The target is a bacterial methylated-DNA--[protein]-cysteine S-methyltransferase.

Target sequence: MKATHRGGGALPTHVTETALGWVGLVMGPRGLRYATLPRPSRAEAEAEAIAAGGSFDIADERLSDAARLIRAYAEGAPVPIESFPVDLPPCTPLQKAVWLALREIPRGEVRSYGWMAARVGRPGAARAIGRIVGSNPLPIWVPCHRVVAADGSLHGYGGGLALKERLLRLEGAPLPATTSLRA

Starting sequence of the 64-residue minibinder: NEVLEVMEIELKEFIRIFKRTLRDLKRSKGNEEKSGIYILALITTVQIKLNIVETMLDELKAEQ

Co-folded model of the target and the binder:
Amino acid sequence: MKATHRGGGALPTHVTETALGWVGLVMGPRGLRYATLPRPSRAEAEAEAIAAGGSFDIADERLSDAARLIRAYAEGAPVPIESFPVDLPPCTPLQKAVWLALREIPRGEVRSYGWMAARVGRPGAARAIGRIVGSNPLPIWVPCHRVVAADGSLHGYGGGLALKERLLRLEGAPLPATTSLRA
Amino acid sequence: NEVLEVMEIELKEFIRIFKRTLRDLKRSKGNEEKSGIYILALITTVQIKLNIVETMLDELKAEQ
Repeated sequence: MKATHRGGGALPTHVTETALGWVGLVMGPRGLRYATLPRPSRAEAEAEAIAAGGSFDIADERLSDAARLIRAYAEGAPVPIESFPVDLPPCTPLQKAVWLALREIPRGEVRSYGWMAARVGRPGAARAIGRIVGSNPLPIWVPCHRVVAADGSLHGYGGGLALKERLLRLEGAPLPATTSLRA
Repeated sequence: NEVLEVMEIELKEFIRIFKRTLRDLKRSKGNEEKSGIYILALITTVQIKLNIVETMLDELKAEQ
């Protein structure tokens, strides 16, 4: 008998503190459905997890494993965080292709948005690819921070450019320029 | 059309989450900490959905 949740489709959820901040984790049937970026407070991570369909009233043993993994990652340990099972939400074939291709980018490496567009068979769709990369429901676990602009700029990140730079530094990746310069 | 089918699923999920969170906000009356979390969750739900819809619109445009 599995535990009853309060709303239809509510998912098991946990919030853990890491060296990077508070991370909310929302578990689906096949793996992580949603993960927050590190947030400055527990309340912010809780609110975001709720917004993603999470419920703190439902237990799931896999949450403790996920929490352990993200805490170790945040300490700089070379753990295989991108191998943790994910349960992508309903998404288009293009979204799925992009998010799965992100998991192919090794820790310590970066790729361009142009590379991603070519990788998924959509050269010329760089704007749509960029938005799909940025709409990633599982940042860090699906490493969208490893995609940068062709000129080396970080271009944008949901948690801010400082966080994107910190994640790349944590992974030992080359740091592209963070500032656009004009003569 | 697969993009439109996914969009319908996303909108149904948005409605369900938003209604549940709004209900929880109403039930938290008198508890400022809980109410603050639910207000933030409502705002966050809208922000997430807006990004998803814009991404799907871009995908539809790219199919032209």

All structures and changes in binding described here are computed predictions, not measurements.

Trial 1 makes the edit E59R: predicted binding deteriorates versus the starting design, which serves as the reference until a variant improves on it. In the binder's second helix, E59 hydrogen-bonds to target T92 and rests against T92 and L94. Arginine only grazes target T92 and Q95. Elsewhere, binder V3 loses contact with target T92, binder T55 loses target I132, and the salt bridge from binder E54 to target R131 breaks. The longer, positively charged side chain may fit this site poorly enough to shift its neighbours. The edit is discarded.

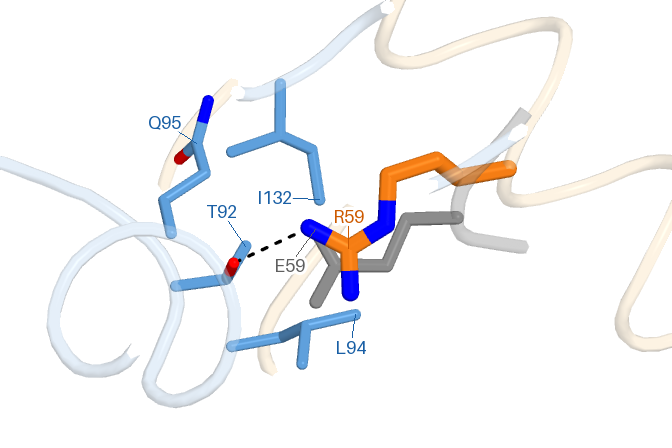
E59R near target T92, L94, Q95 and I132, with the old side chain in gray, the new one in orange and target residues in blue. Only one of the repeated predictions is pictured each time, with dashes for its possible hydrogen bonds; some don't hold up in repeat predictions, and the text doesn't count them.

In trial 2 the edit is R16A, and predicted binding is essentially unchanged relative to the reference. R16, in the binder's first helix, lies against target loop residues G8 and G9 and hydrogen-bonds to the backbone of G8. Alanine makes no lasting contact, while binder T45 settles against target A51. The arginine's contacts appear to be dispensable, but with no improvement the edit is not kept.

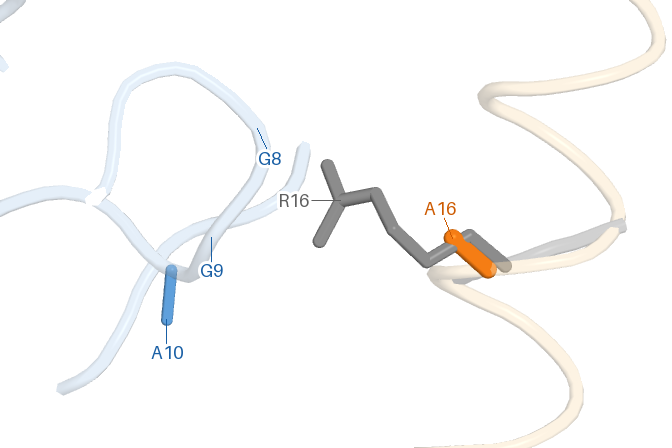
R16A beside target G8, G9 and A10.

In the V6T and A41F variant of trial 3, the binder's predicted hold on the target is far weaker. In the reference, V6 in the first helix meets target C91 and T92, and A41 in the second sits against A47 and I50 of a target helix. The variant cannot be placed reliably on the target, so its contacts are unknown. Phenylalanine may be too large for the space between the helices, or threonine too polar to replace valine, but the trial cannot separate these effects. Both edits are dropped.

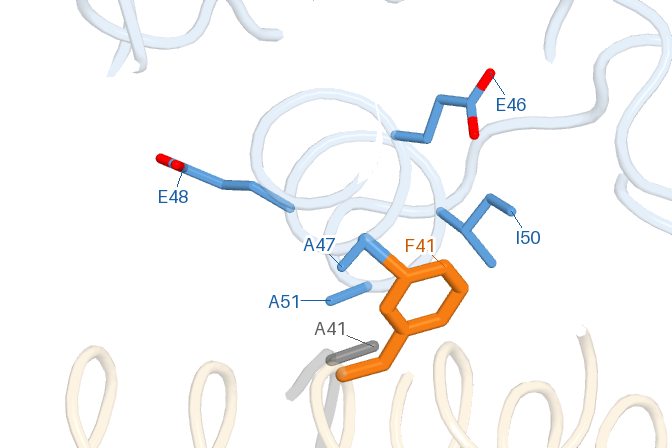
A41F with target E46, A47, E48, I50 and A51.

Carrying V3G in trial 4, the binder is predicted to bind far worse than the reference. V3, near the start of the first helix, leans on target T92, and the glycine variant yields no dependable model of the complex. Glycine removes the side chain and favors helix formation less, so lost packing and a frayed helix end are both plausible causes. V3 stays.

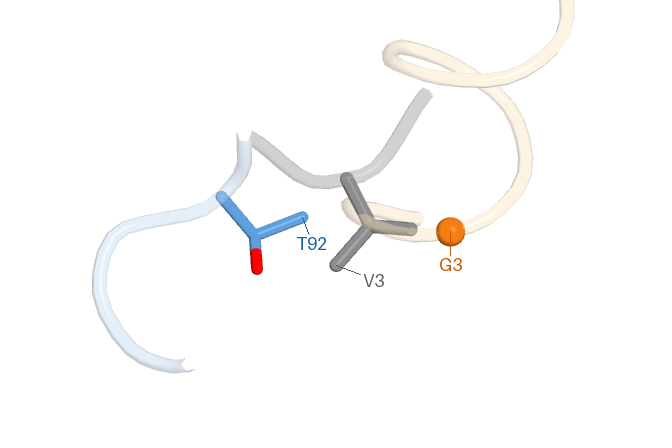
V3G next to target T92.

Trial 5 introduces T45Y: computed binding deteriorates sharply versus the reference. T45, in the second helix, only brushes target A51, and with tyrosine there the bound arrangement becomes uncertain. A light contact need not mean spare room, and the aromatic ring probably cannot fit so close to the target helix. The edit is rejected.

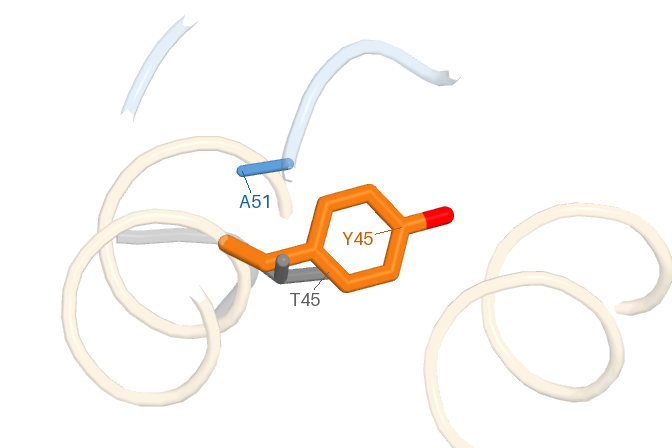
T45Y next to target A51.

In trial 6 the edits are I17T and E59M, and predicted binding is about level with the reference. I17 in the first helix touches target A51 and G53, whereas the smaller threonine reaches only A51. Methionine at binder position 59 gives up the hydrogen bond to target T92 and lies against T92 and Q95 instead of T92 and L94. The salt bridge between binder E54 and target R131 also disappears. The edits may each be neutral or may offset one another, and neither is carried forward.

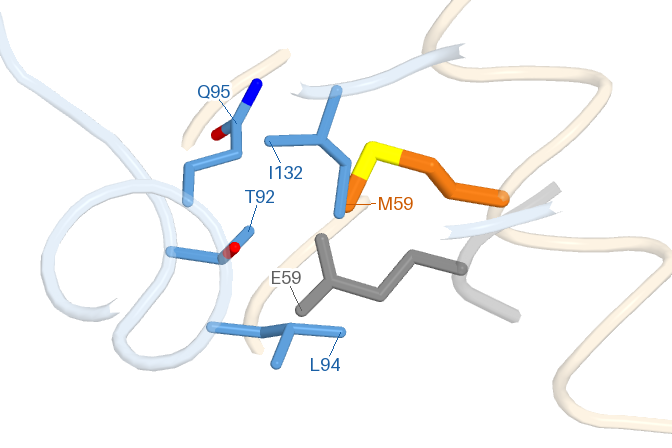
E59M among target T92, L94, Q95 and I132.

In the E54N variant of trial 7, the binder's modelled hold on the target is far stronger. E54 in the second helix forms a salt bridge with target R131, which asparagine hardly reaches. Meanwhile, binder T45 gains contact with target A51, and binder T55 with target S135. An exposed salt bridge often yields little, because both charges are already well solvated when apart. Removing this glutamate may let the helix seat better, although the contacts alone do not explain so large a gain. The E54N design becomes the reference.

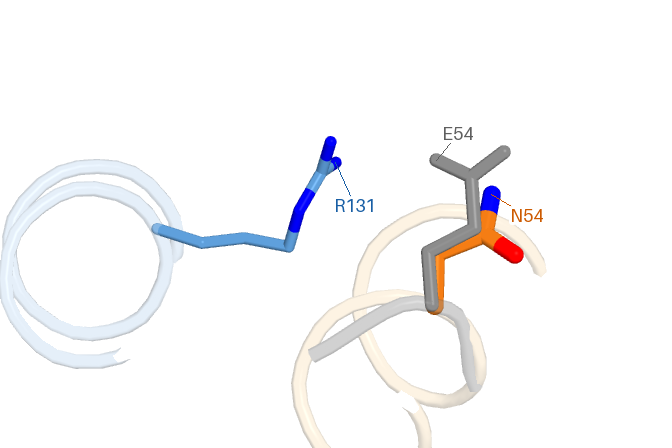
E54N beside target R131.

Carrying T21I in trial 8, the binder is expected to bind better than the reference. T21 in the first helix makes only glancing contact with target I50, while isoleucine packs against it. Binder T45 also gains a hydrogen bond to the backbone of target A51, and binder I48 picks up contact with A51 as binder I17 loses it. A larger, nonpolar side chain probably covers the hydrophobic I50 better than threonine can. T21I joins E54N in the reference.

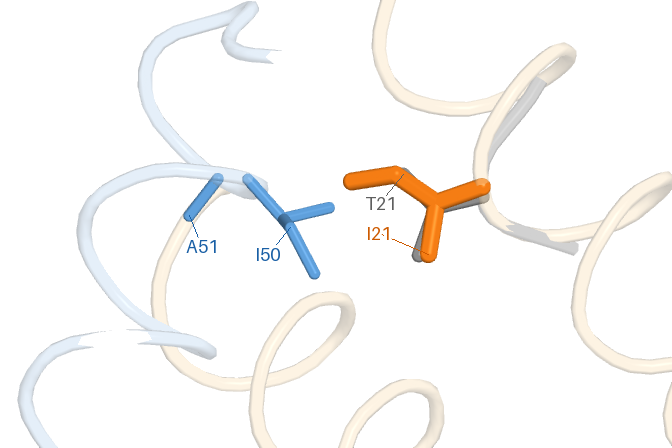
T21I with target I50 and A51.

Trial 9 makes the edit R16E: predicted binding holds steady versus the reference. Binder R16 hydrogen-bonds to the backbone of target G8 and touches G9, whereas glutamate merely skims G8. Since neither shortening this side chain nor reversing its charge has much effect, its link to the glycine-rich loop seems to contribute little. The reference keeps R16.

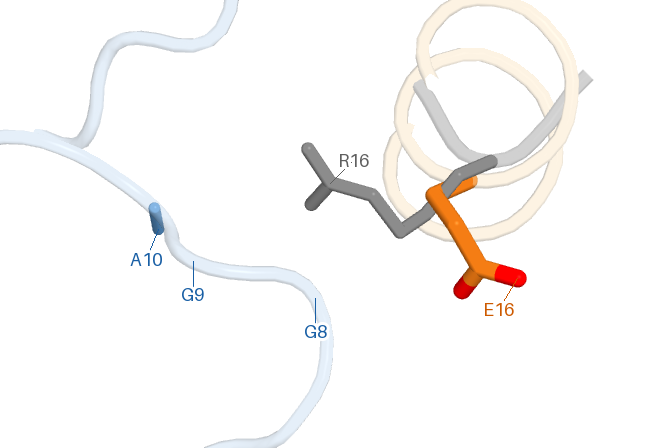
R16E beside target G8, G9 and A10.

In trial 10 the edits are T55V and E59M, and computed binding is about the same as for the reference. T55 in the second helix rests on target R131 and I132. Valine, similar in shape but lacking the hydroxyl, only brushes these residues and S135. Binder M59 again forgoes the hydrogen bond to target T92, now lying against T92, Q95 and I132, and binder R16 regains packing against target G8. Methionine's nonpolar contacts may make up for what is lost. Neither edit is kept.

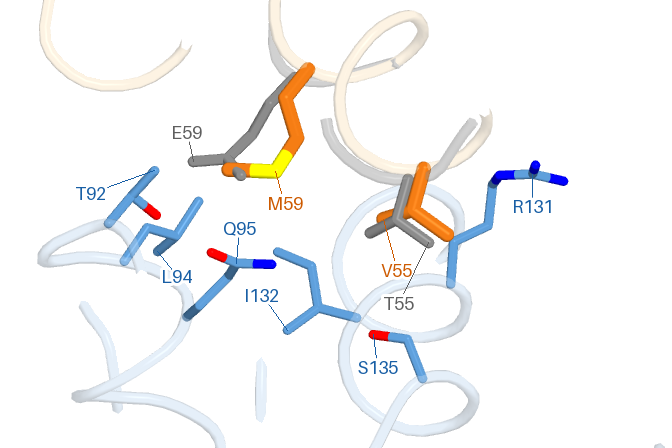
E59M and T55V with target T92, L94, Q95, R131, I132 and S135.

In the T44I variant of trial 11, the binder's predicted hold on the target is practically unchanged. T44 in the second helix touches target E48 and A51, and isoleucine keeps these contacts while adding A47. Unlike the same substitution at position 21, this one puts the extra hydrocarbon beside a charged target residue, which may be why it brings no clear benefit. The reference stands.

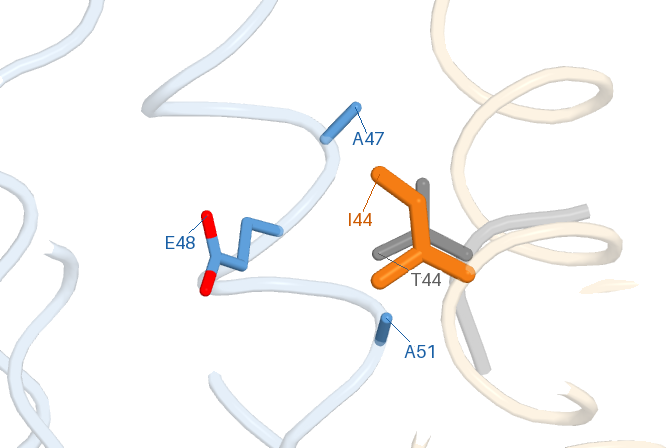
T44I against target A47, E48 and A51.

Carrying N54E in trial 12, the binder is predicted to bind far worse than the reference. Binder N54 has no persistent target contact in the reference. Restoring glutamate restores the salt bridge to target R131, while binder I48 loses target A51. This reversal supports trial 7, now with T21I present. Glutamate may draw the helix into a less favorable position, and a salt bridge in a model is evidently no guarantee of a better design. N54 is retained.

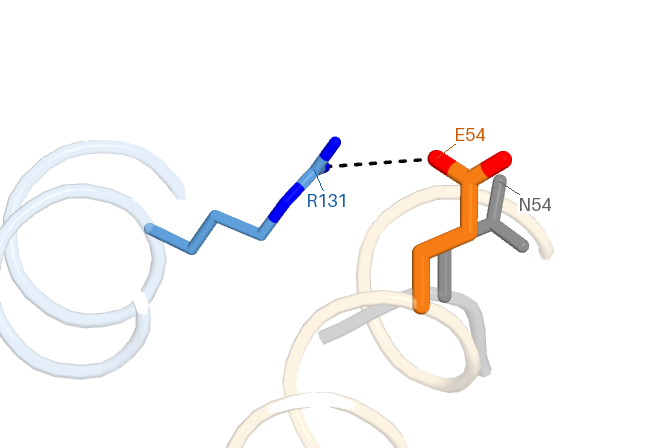
N54E beside target R131.

Trial 13 combines T44K and M56N: predicted binding improves over the reference. Both positions lie in the second helix. Lysine at 44 lies along target A47 and E48, where threonine touched E48 and A51. Its positive charge may complement E48, though no salt bridge appears. At 56, methionine scarcely meets target Q95, whereas asparagine hydrogen-bonds to it, as amides readily do with one another. Binder E59 also gains a hydrogen bond to Q95, and binder N54 comes to rest against target R131. Neither edit is tested alone, so the credit belongs to the pair, and both enter the reference.

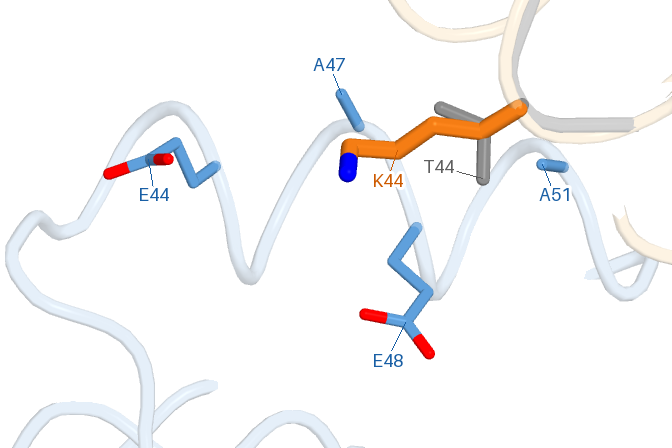
T44K with target E44, A47, E48 and A51.

In trial 14 the edit is R16K, and modelled binding is little changed relative to the reference. Lysine preserves the positive charge but loses arginine's packing and backbone hydrogen bond at target G8. Binder N54 also slips away from target R131. As with alanine and glutamate, position 16 appears tolerant, and the edit is not adopted.

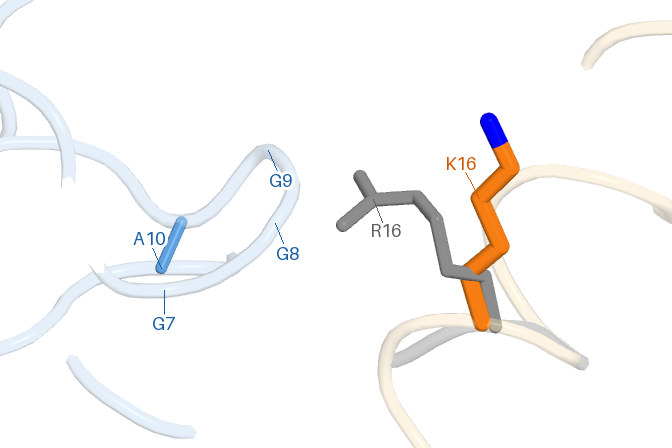
R16K beside target G7, G8, G9 and A10.

In the D58V variant of trial 15, the binder's expected hold on the target stays about the same. D58 in the second helix forms salt bridges with target R127 and R131. Valine gives these up and packs against target A128 and R131, while binder N54 loses its contact with R131. Either the new packing compensates or the salt bridges contribute little to begin with. D58 remains.

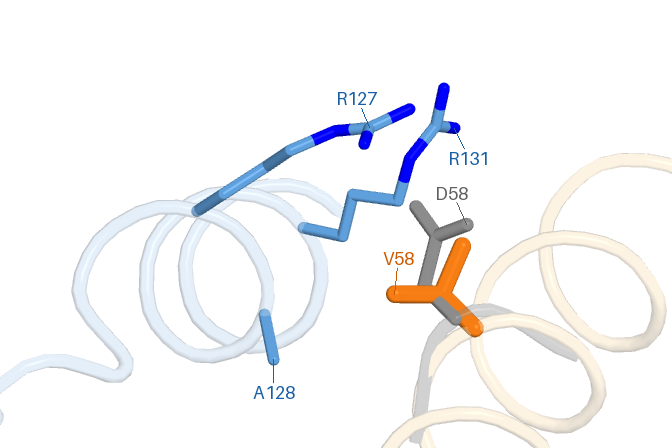
D58V with target R127, A128 and R131.

The best design overall is the one from trial 13, carrying T21I, T44K, E54N and M56N. It is predicted to bind far better than the starting design, and its interface is modelled with confidence.

Final sequence: NEVLEVMEIELKEFIRIFKRILRDLKRSKGNEEKSGIYILALIKTVQIKLNIVNTNLDELKAEQ

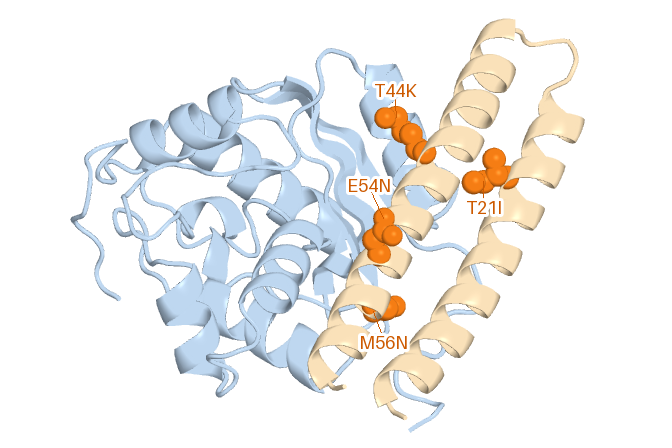
The whole final complex, with the target in pale blue, the binder in pale orange and the side chains changed by T21I, T44K, E54N and M56N as orange spheres.

The predictions favor a binder that fits closely against the target helix bearing A47, I50 and A51. Binder I21, I37, Y38, L40, A41 and I48 cover this patch with largely nonpolar side chains, and isoleucine is preferred to threonine at 21. Small residues look safest at 41 and 45, since tyrosine at 45 is strongly disfavored, as is phenylalanine at 41 when paired with V6T. Binder V3 and V6 meet the target loop around T92 and are best kept, with glycine at 3 particularly to be avoided.

Among the binder's polar positions, the clearest predicted preference is for neutral asparagine over glutamate at 54, despite the nearby target R131. Lysine at 44, beside target E48, and asparagine at 56, hydrogen-bonded to target Q95, are favored together. At 59, glutamate suits target T92 and Q95, methionine is tolerated in the combinations tried, and arginine is best avoided. The hydrogen bond from binder R16 and the salt bridges from binder D58 can be given up, in the substitutions tried, with little change in predicted binding.